# Changes to a minibinder against a DUF1579 domain-containing protein

Target, a DUF1579 domain-containing protein: MKILWVISAVLILSTSCTTQGKEKTAETAGLNHMTKDYGSLGKDAPKETEQWGQLAGEWECISKDLDRRDKENPQWYSNRATWQWEYVLGGHAVLNRYWQEDNSPNPVTKDFFATGIFIFNPKTSLWEAVVLNTRAHRISSKFQASFKDGKIEMHDGSGTWLVTFFNIKKNSFDWKYEVLKEDGGWKSISEISAKRKHKIGEFNI

Starting binder: MSELERRLEEAVEALEERLGDDDDDDEDFSLDDADWDDDPDSPYSVALSALLRMKKSGIKADPDLVRKAKRLIRRQNDARR

All structures and outcomes here are computed predictions, and no binding has been measured.

## D38W

Q: Binder loop residue D38 only grazes target M1, W5, R135 and A136. Is D38W likely to make the binder stickier?

A: No, predicted binding is about the same, and the starting design stays. W38 rests against target L4, F112, R135 and A136, but the added contact brings no clear benefit.

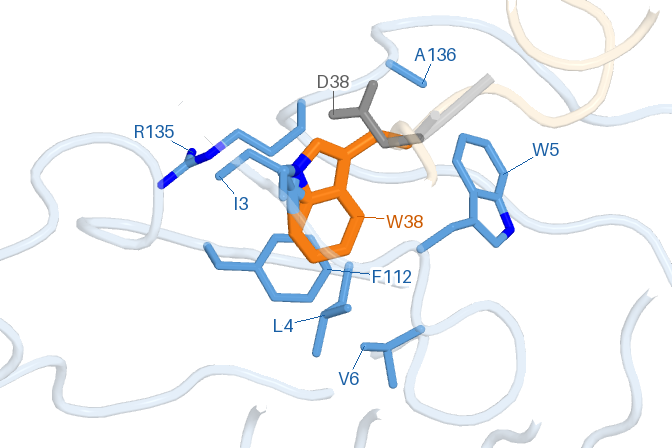
D38W near target L4, F112, R135 and A136, with the old side chain gray, the new one orange and target residues blue. The close-ups each come from a single predicted structure, whose polar contacts are dashed; some don't hold up in repeat predictions, and the text doesn't count them.

## D35I

Q: Binder loop residue D35 brushes target R68. Does D35I reduce predicted binding?

A: No, it increases it in the model, and D35I is carried forward. I35 lightly touches target R68 and R69, while binder R81 gains a hydrogen bond to the R69 backbone. The benefit may be indirect, perhaps from removing a charge in a very acidic loop.

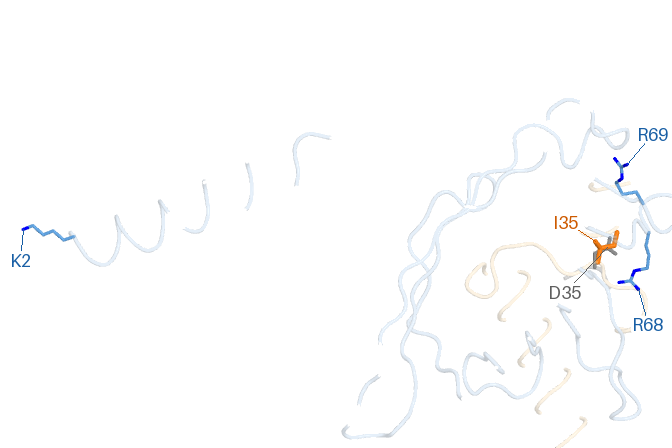
D35I near target R68 and R69.

## D38F

Q: In the best design so far, binder D38 forms a salt bridge with target R135. Is the D38F variant predicted to bind more tightly or more loosely?

A: Neither; it is expected to bind about as well and is not kept. F38 lies against target L4 and R135, while binder D39 stops packing against target R138. The new contacts may simply offset the lost ones.

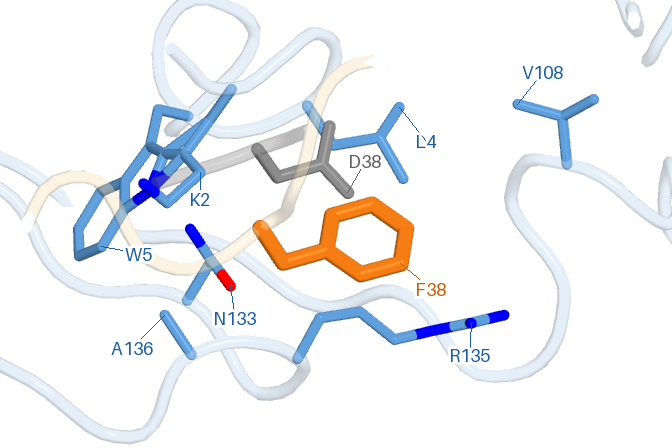
D38F near target L4, W5 and R135.

## S30H/A34Q

Q: In the binder loop, S30 hydrogen-bonds to target E182, and the A34 backbone to target R68. Suppose S30H/A34Q is introduced. What happens to binding?

A: It is predicted to weaken greatly. The variant cannot be placed reliably on the target. Larger side chains may crowd the loop, but neither change can be singled out.

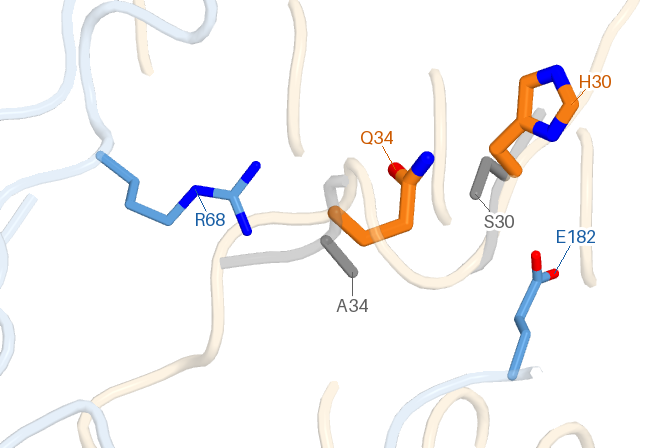
S30H/A34Q with target R68 and E182.

## W36P

Q: Binder loop residue W36 sits against target T160, V179 and I189. Is W36P likely to make the binder stickier?

A: No, it is predicted to be less sticky, so W36 stays. The binder shifts, with P36 touching target T160, W161 and V179, and binder K70 forming a salt bridge with target E182. Binder D32 loses its packing against E182, and binder S49 and R81 lose hydrogen bonds to target T160 and R69, respectively. These losses probably outweigh the gains.

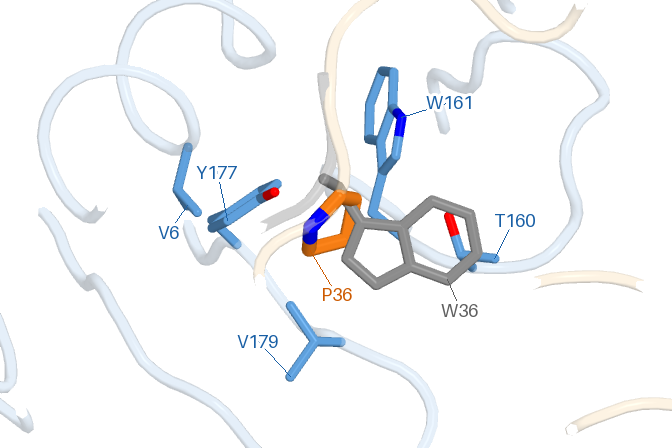
W36P near target T160, W161 and V179, with the old binder laid onto the new pose.

## D32W

Q: Binder loop residue D32 hydrogen-bonds through its backbone to target R68 and K187. It also lies against target K181 and E182 and bonds to the E182 backbone, despite their like charges. Does D32W reduce predicted binding?

A: Yes, sharply, and the model finds no dependable binding arrangement. A small hydrogen-bond acceptor probably suits this spot better than a bulky ring, even with another acid nearby.

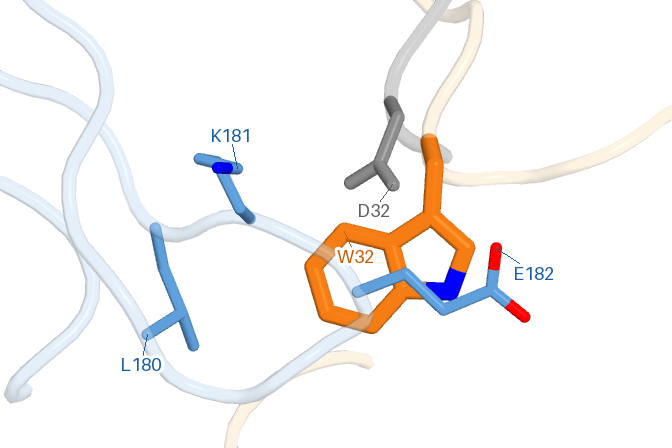
D32W near target L180, K181 and E182.

## D38Y

Q: D38Y replaces the binder aspartate that pairs with target R135. Is this variant expected to bind more tightly or more loosely than the best design so far?

A: Neither; predicted binding holds, and the change is not adopted. Y38 contacts target V108 and R135 and hydrogen-bonds to the V108 backbone, plausibly an even trade for the salt bridge.

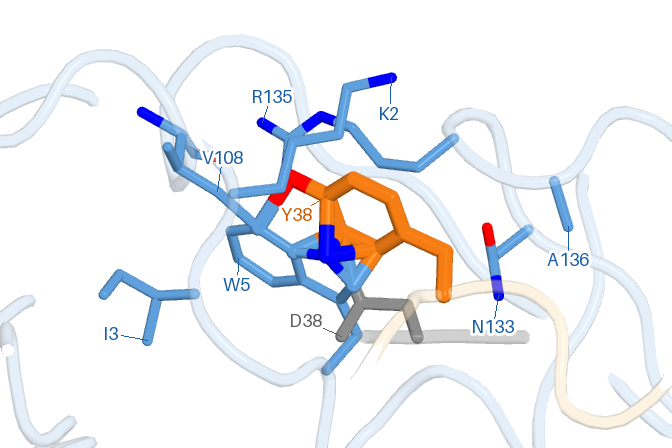
D38Y near target V108 and R135.

## L31V/D38E

Q: Binder loop residue L31 rests against target E182 and bonds to it through the backbone, while binder D38 pairs with target R135. Suppose L31V/D38E is introduced. How does binding respond?

A: It is expected to weaken. E38 keeps the salt bridge and packs against R135, while V31 still touches E182 but loses the hydrogen bond. That loss is a possible cause, although this variant does not separate the two changes.

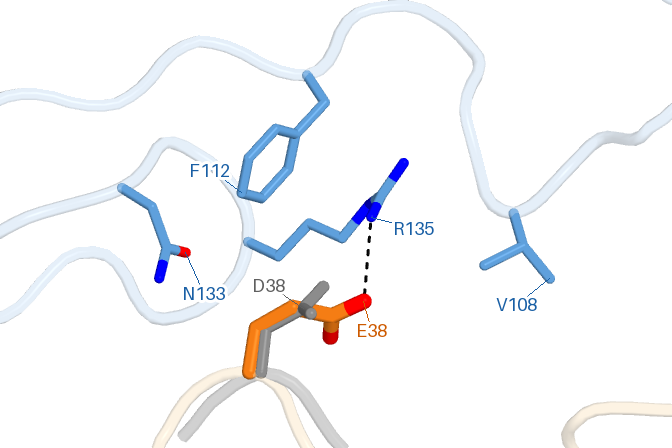
D38E near target V108, F112 and R135.

## A34Y

Q: The backbone of binder loop residue A34 hydrogen-bonds to target R68. Is A34Y likely to make the binder stickier?

A: No, it is modelled as less sticky. Y34 only skims R68, and the hydrogen bond is gone. A small side chain may let the backbone approach the arginine more closely.

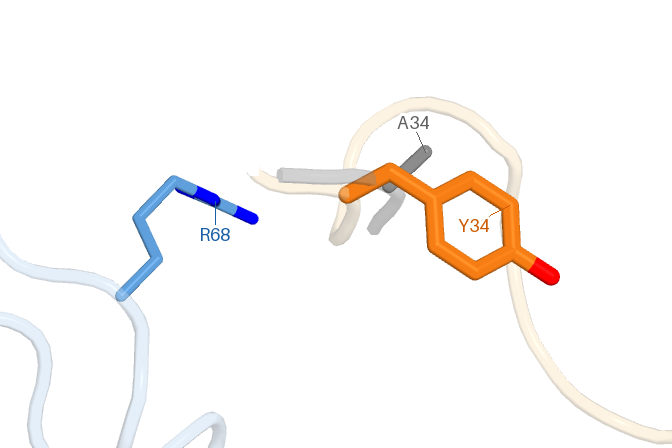
A34Y beside target R68.

## E17A/W36F

Q: Binder E17, in helix 1, makes no lasting target contact, while binder W36 touches target T160, V179 and I189. Does E17A/W36F reduce predicted binding?

A: Yes, the computed drop is large. A17 stays off the interface, and F36 retains only V179. Binder L31 loses its backbone bond to target E182, and binder R81 its packing against target K71. The smaller ring may loosen the loop, though E17A could also contribute.

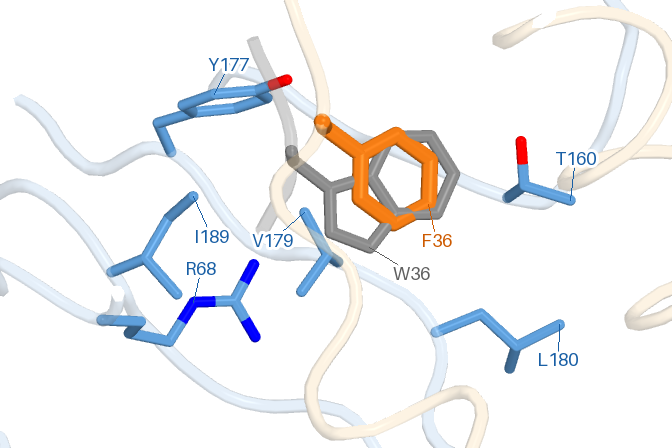
W36F near target T160, V179 and I189.

## L31R/P40V

Q: In the binder loop, L31 packs against and hydrogen-bonds to target E182, and P40 rests on target F143. Is the L31R/P40V variant predicted to bind more tightly or more loosely?

A: Far more loosely in the model, which yields no trustworthy complex. Losing either the leucine's packing or the proline's rigidity could be responsible.

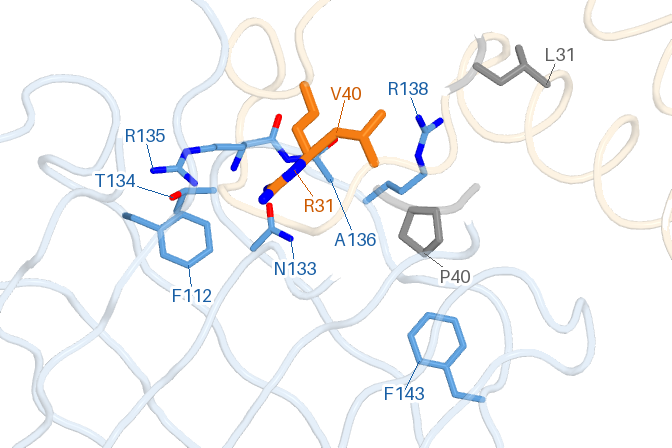
The L31R/P40V variant laid onto the earlier design's pose, near target R135, R138 and F143.

## R81F

Q: The binder's C-terminal R81 hydrogen-bonds to the backbones of target R68 and R69 and lies along R69 and K71. Suppose R81F is introduced. What happens to binding?

A: It is predicted to fall steeply, and the binder's placement becomes uncertain. A phenylalanine side chain cannot donate hydrogen bonds, so this end of the binder probably loses its hold on the target loop.

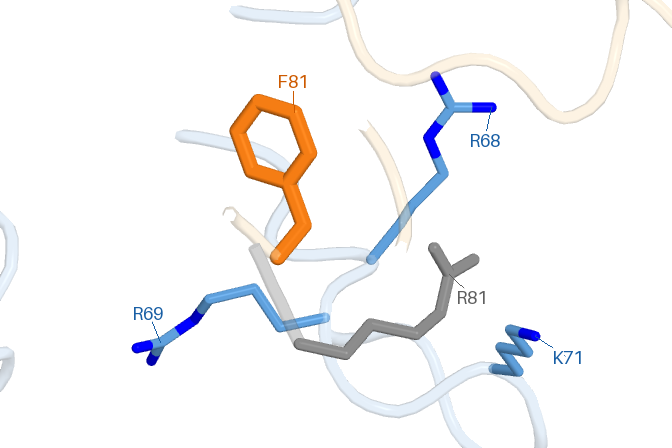
R81F laid onto the earlier design's pose, with target R68, R69 and K71.

## W36F

Q: Binder W36 spans target T160, V179 and I189. Is W36F on its own likely to make the binder stickier?

A: No, it is predicted to be far less sticky, with no reliable docking position. W36F therefore does harm without E17A. Phenylalanine may be too small to cover the tryptophan's patch.

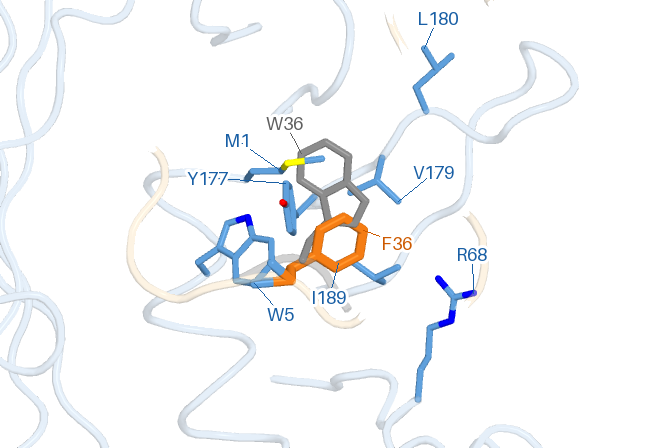
W36F near target Y177, V179 and I189.

## D38F/M54L

Q: Binder D38 pairs with target R135, while binder M54, in helix 2, has no regular contact with the target. Does D38F/M54L reduce predicted binding?

A: No, modelled binding increases, and both changes join D35I in the best design so far. F38 lies against target V108 and R135, and L54 remains off the interface. Since D38F alone is neutral, M54L seems to contribute, either by itself or together with F38. The contacts do not explain how.

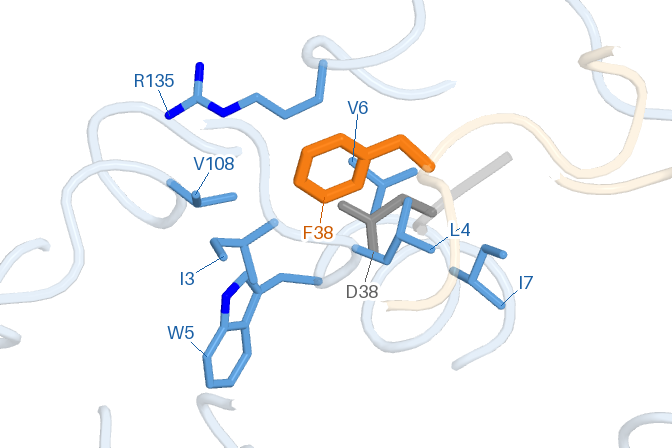
D38F near target L4, V108 and R135.

## L31K

Q: Binder L31 still packs against target E182 and bonds to it through the backbone. Is the L31K variant expected to bind more tightly or more loosely than the best design so far?

A: Far more loosely, according to the prediction, and no convincing complex emerges. Lysine might seem a natural partner for glutamate, but leucine's shape and nonpolar surface probably matter more here. The valine and arginine variants fit that reading, though each carries a second change.

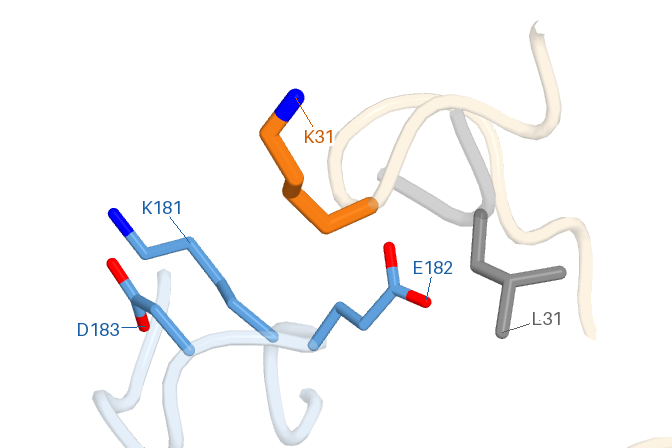
L31K near target K181, E182 and D183.

## W36P on the D35I/D38F/M54L design

Q: Binder W36 now rests on target T160 and V179. Suppose W36P is introduced into this design. What becomes of binding?

A: It is predicted to improve, and W36P is carried forward. The binder shifts, setting P36 against target W161 and V179. Binder F38 reaches target F143 and W161, and the backbone of binder D37 bonds to target R138. In exchange, binder S30 loses its hydrogen bond to target E182, and binder D32 and I35 lose packing against target E182 and R68, respectively.

The same change is unfavorable in the design with D38 and M54. The shift probably pays off here because F38 can settle among the target's aromatic rings.

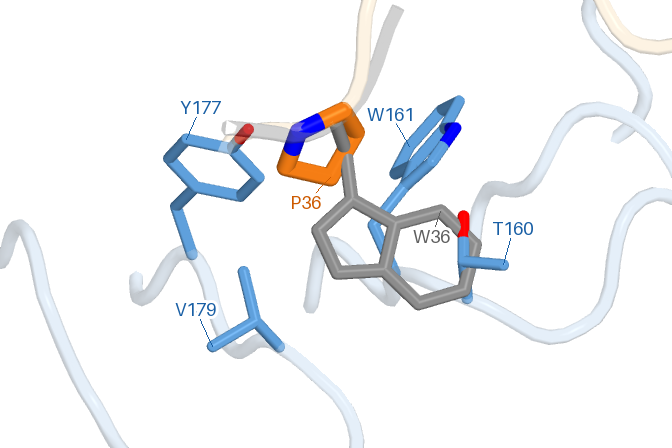
W36P near target W161, Y177 and V179, with the old binder laid onto the new pose.

## K70H

Q: Binder K70, in helix 3, now forms a salt bridge with target E182. Is K70H likely to make the binder stickier?

A: No, it is predicted to be much less sticky. H70 makes no persistent target contact, and the binder moves. Binder P36 leaves target W161 and V179, and binder D37 loses its bond to target R138, although some earlier loop contacts with target E182 and R68 return. Histidine is shorter and mostly uncharged, so it probably cannot supply the salt bridge that steadies the shifted arrangement.

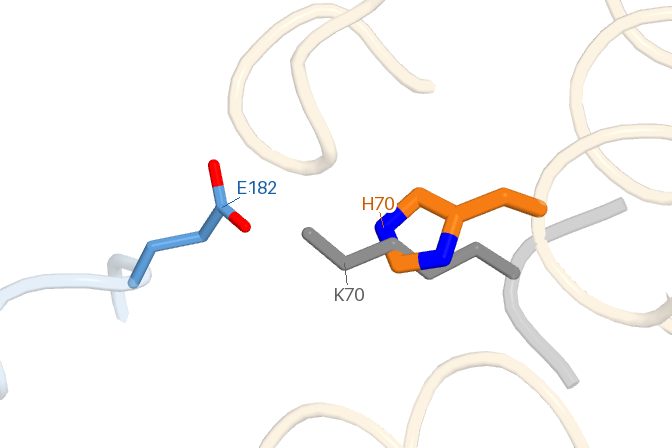
K70H with target E182.

## F38D

Q: Binder F38 nestles against target F143, W161 and Y177. Does F38D, which restores the starting residue, reduce predicted binding?

A: Yes, the computed loss is large. The binder shifts and D38 pairs with target R135 again. Some earlier loop contacts return, but binder P36 loses target W161, binder D37 loses target R138, and binder P40 loses target K142. This supports the inference that P36 depends on the aromatic packing of F38.

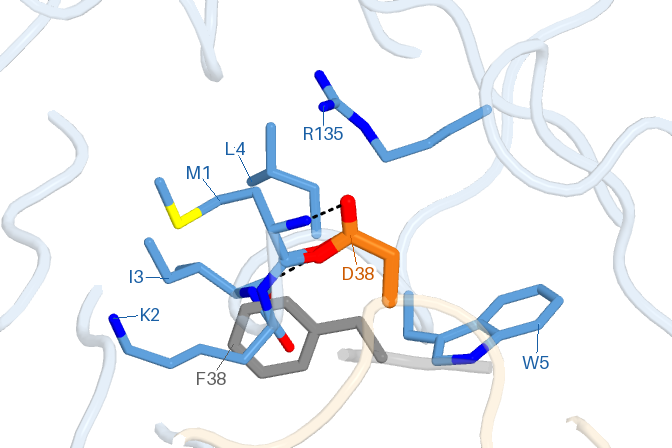
F38D near target L4, W5 and R135, with the old binder laid onto the new pose.

## D35I/W36P/D38F/M54L

The best design overall carries these four changes and is predicted to bind far better than the starting design, with a confidently modelled interface.

Final binder: MSELERRLEEAVEALEERLGDDDDDDEDFSLDDAIPDFDPDSPYSVALSALLRLKKSGIKADPDLVRKAKRLIRRQNDARR

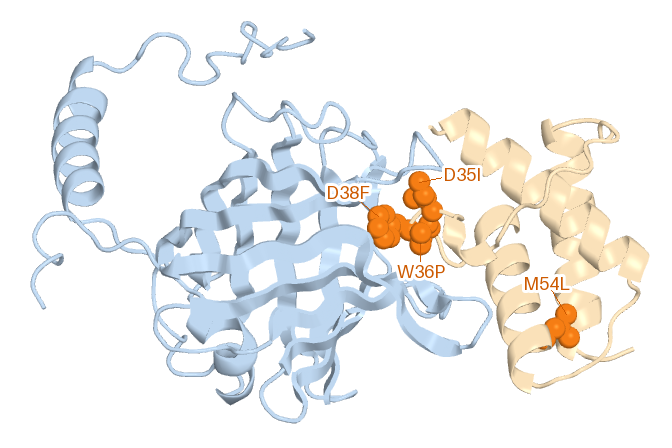
The whole final complex, with the target pale blue, the binder pale orange and side chains that differ from the start as orange spheres.

## What this target wants from a binder

The predictions favor nonpolar packing against the target's strands. Phenylalanine at binder position 38 meets target F143, W161 and Y177, while proline at 36 meets W161 and V179. These positions work together: an aromatic residue at 38 alone changes little, and proline is favored only with F38 present. Before that pairing, tryptophan is the best residue tried at 36. Binder I35 and L54 are also part of the favored design, probably through indirect effects.

Around this patch, the predictions favor holding on to the target's loops. Target E182 is served by leucine at binder position 31, a small hydrogen-bonding aspartate at 32, and salt bridges from lysines at 70 and the untested 55. Arginine at binder position 81 bonds to the backbone of target R68 and rests against R69.

The predictions argue against lysine at binder position 31, bulky rings at 32 or 34, phenylalanine at 36 or 81, histidine at 70, and aspartate at 38 once P36 is in place.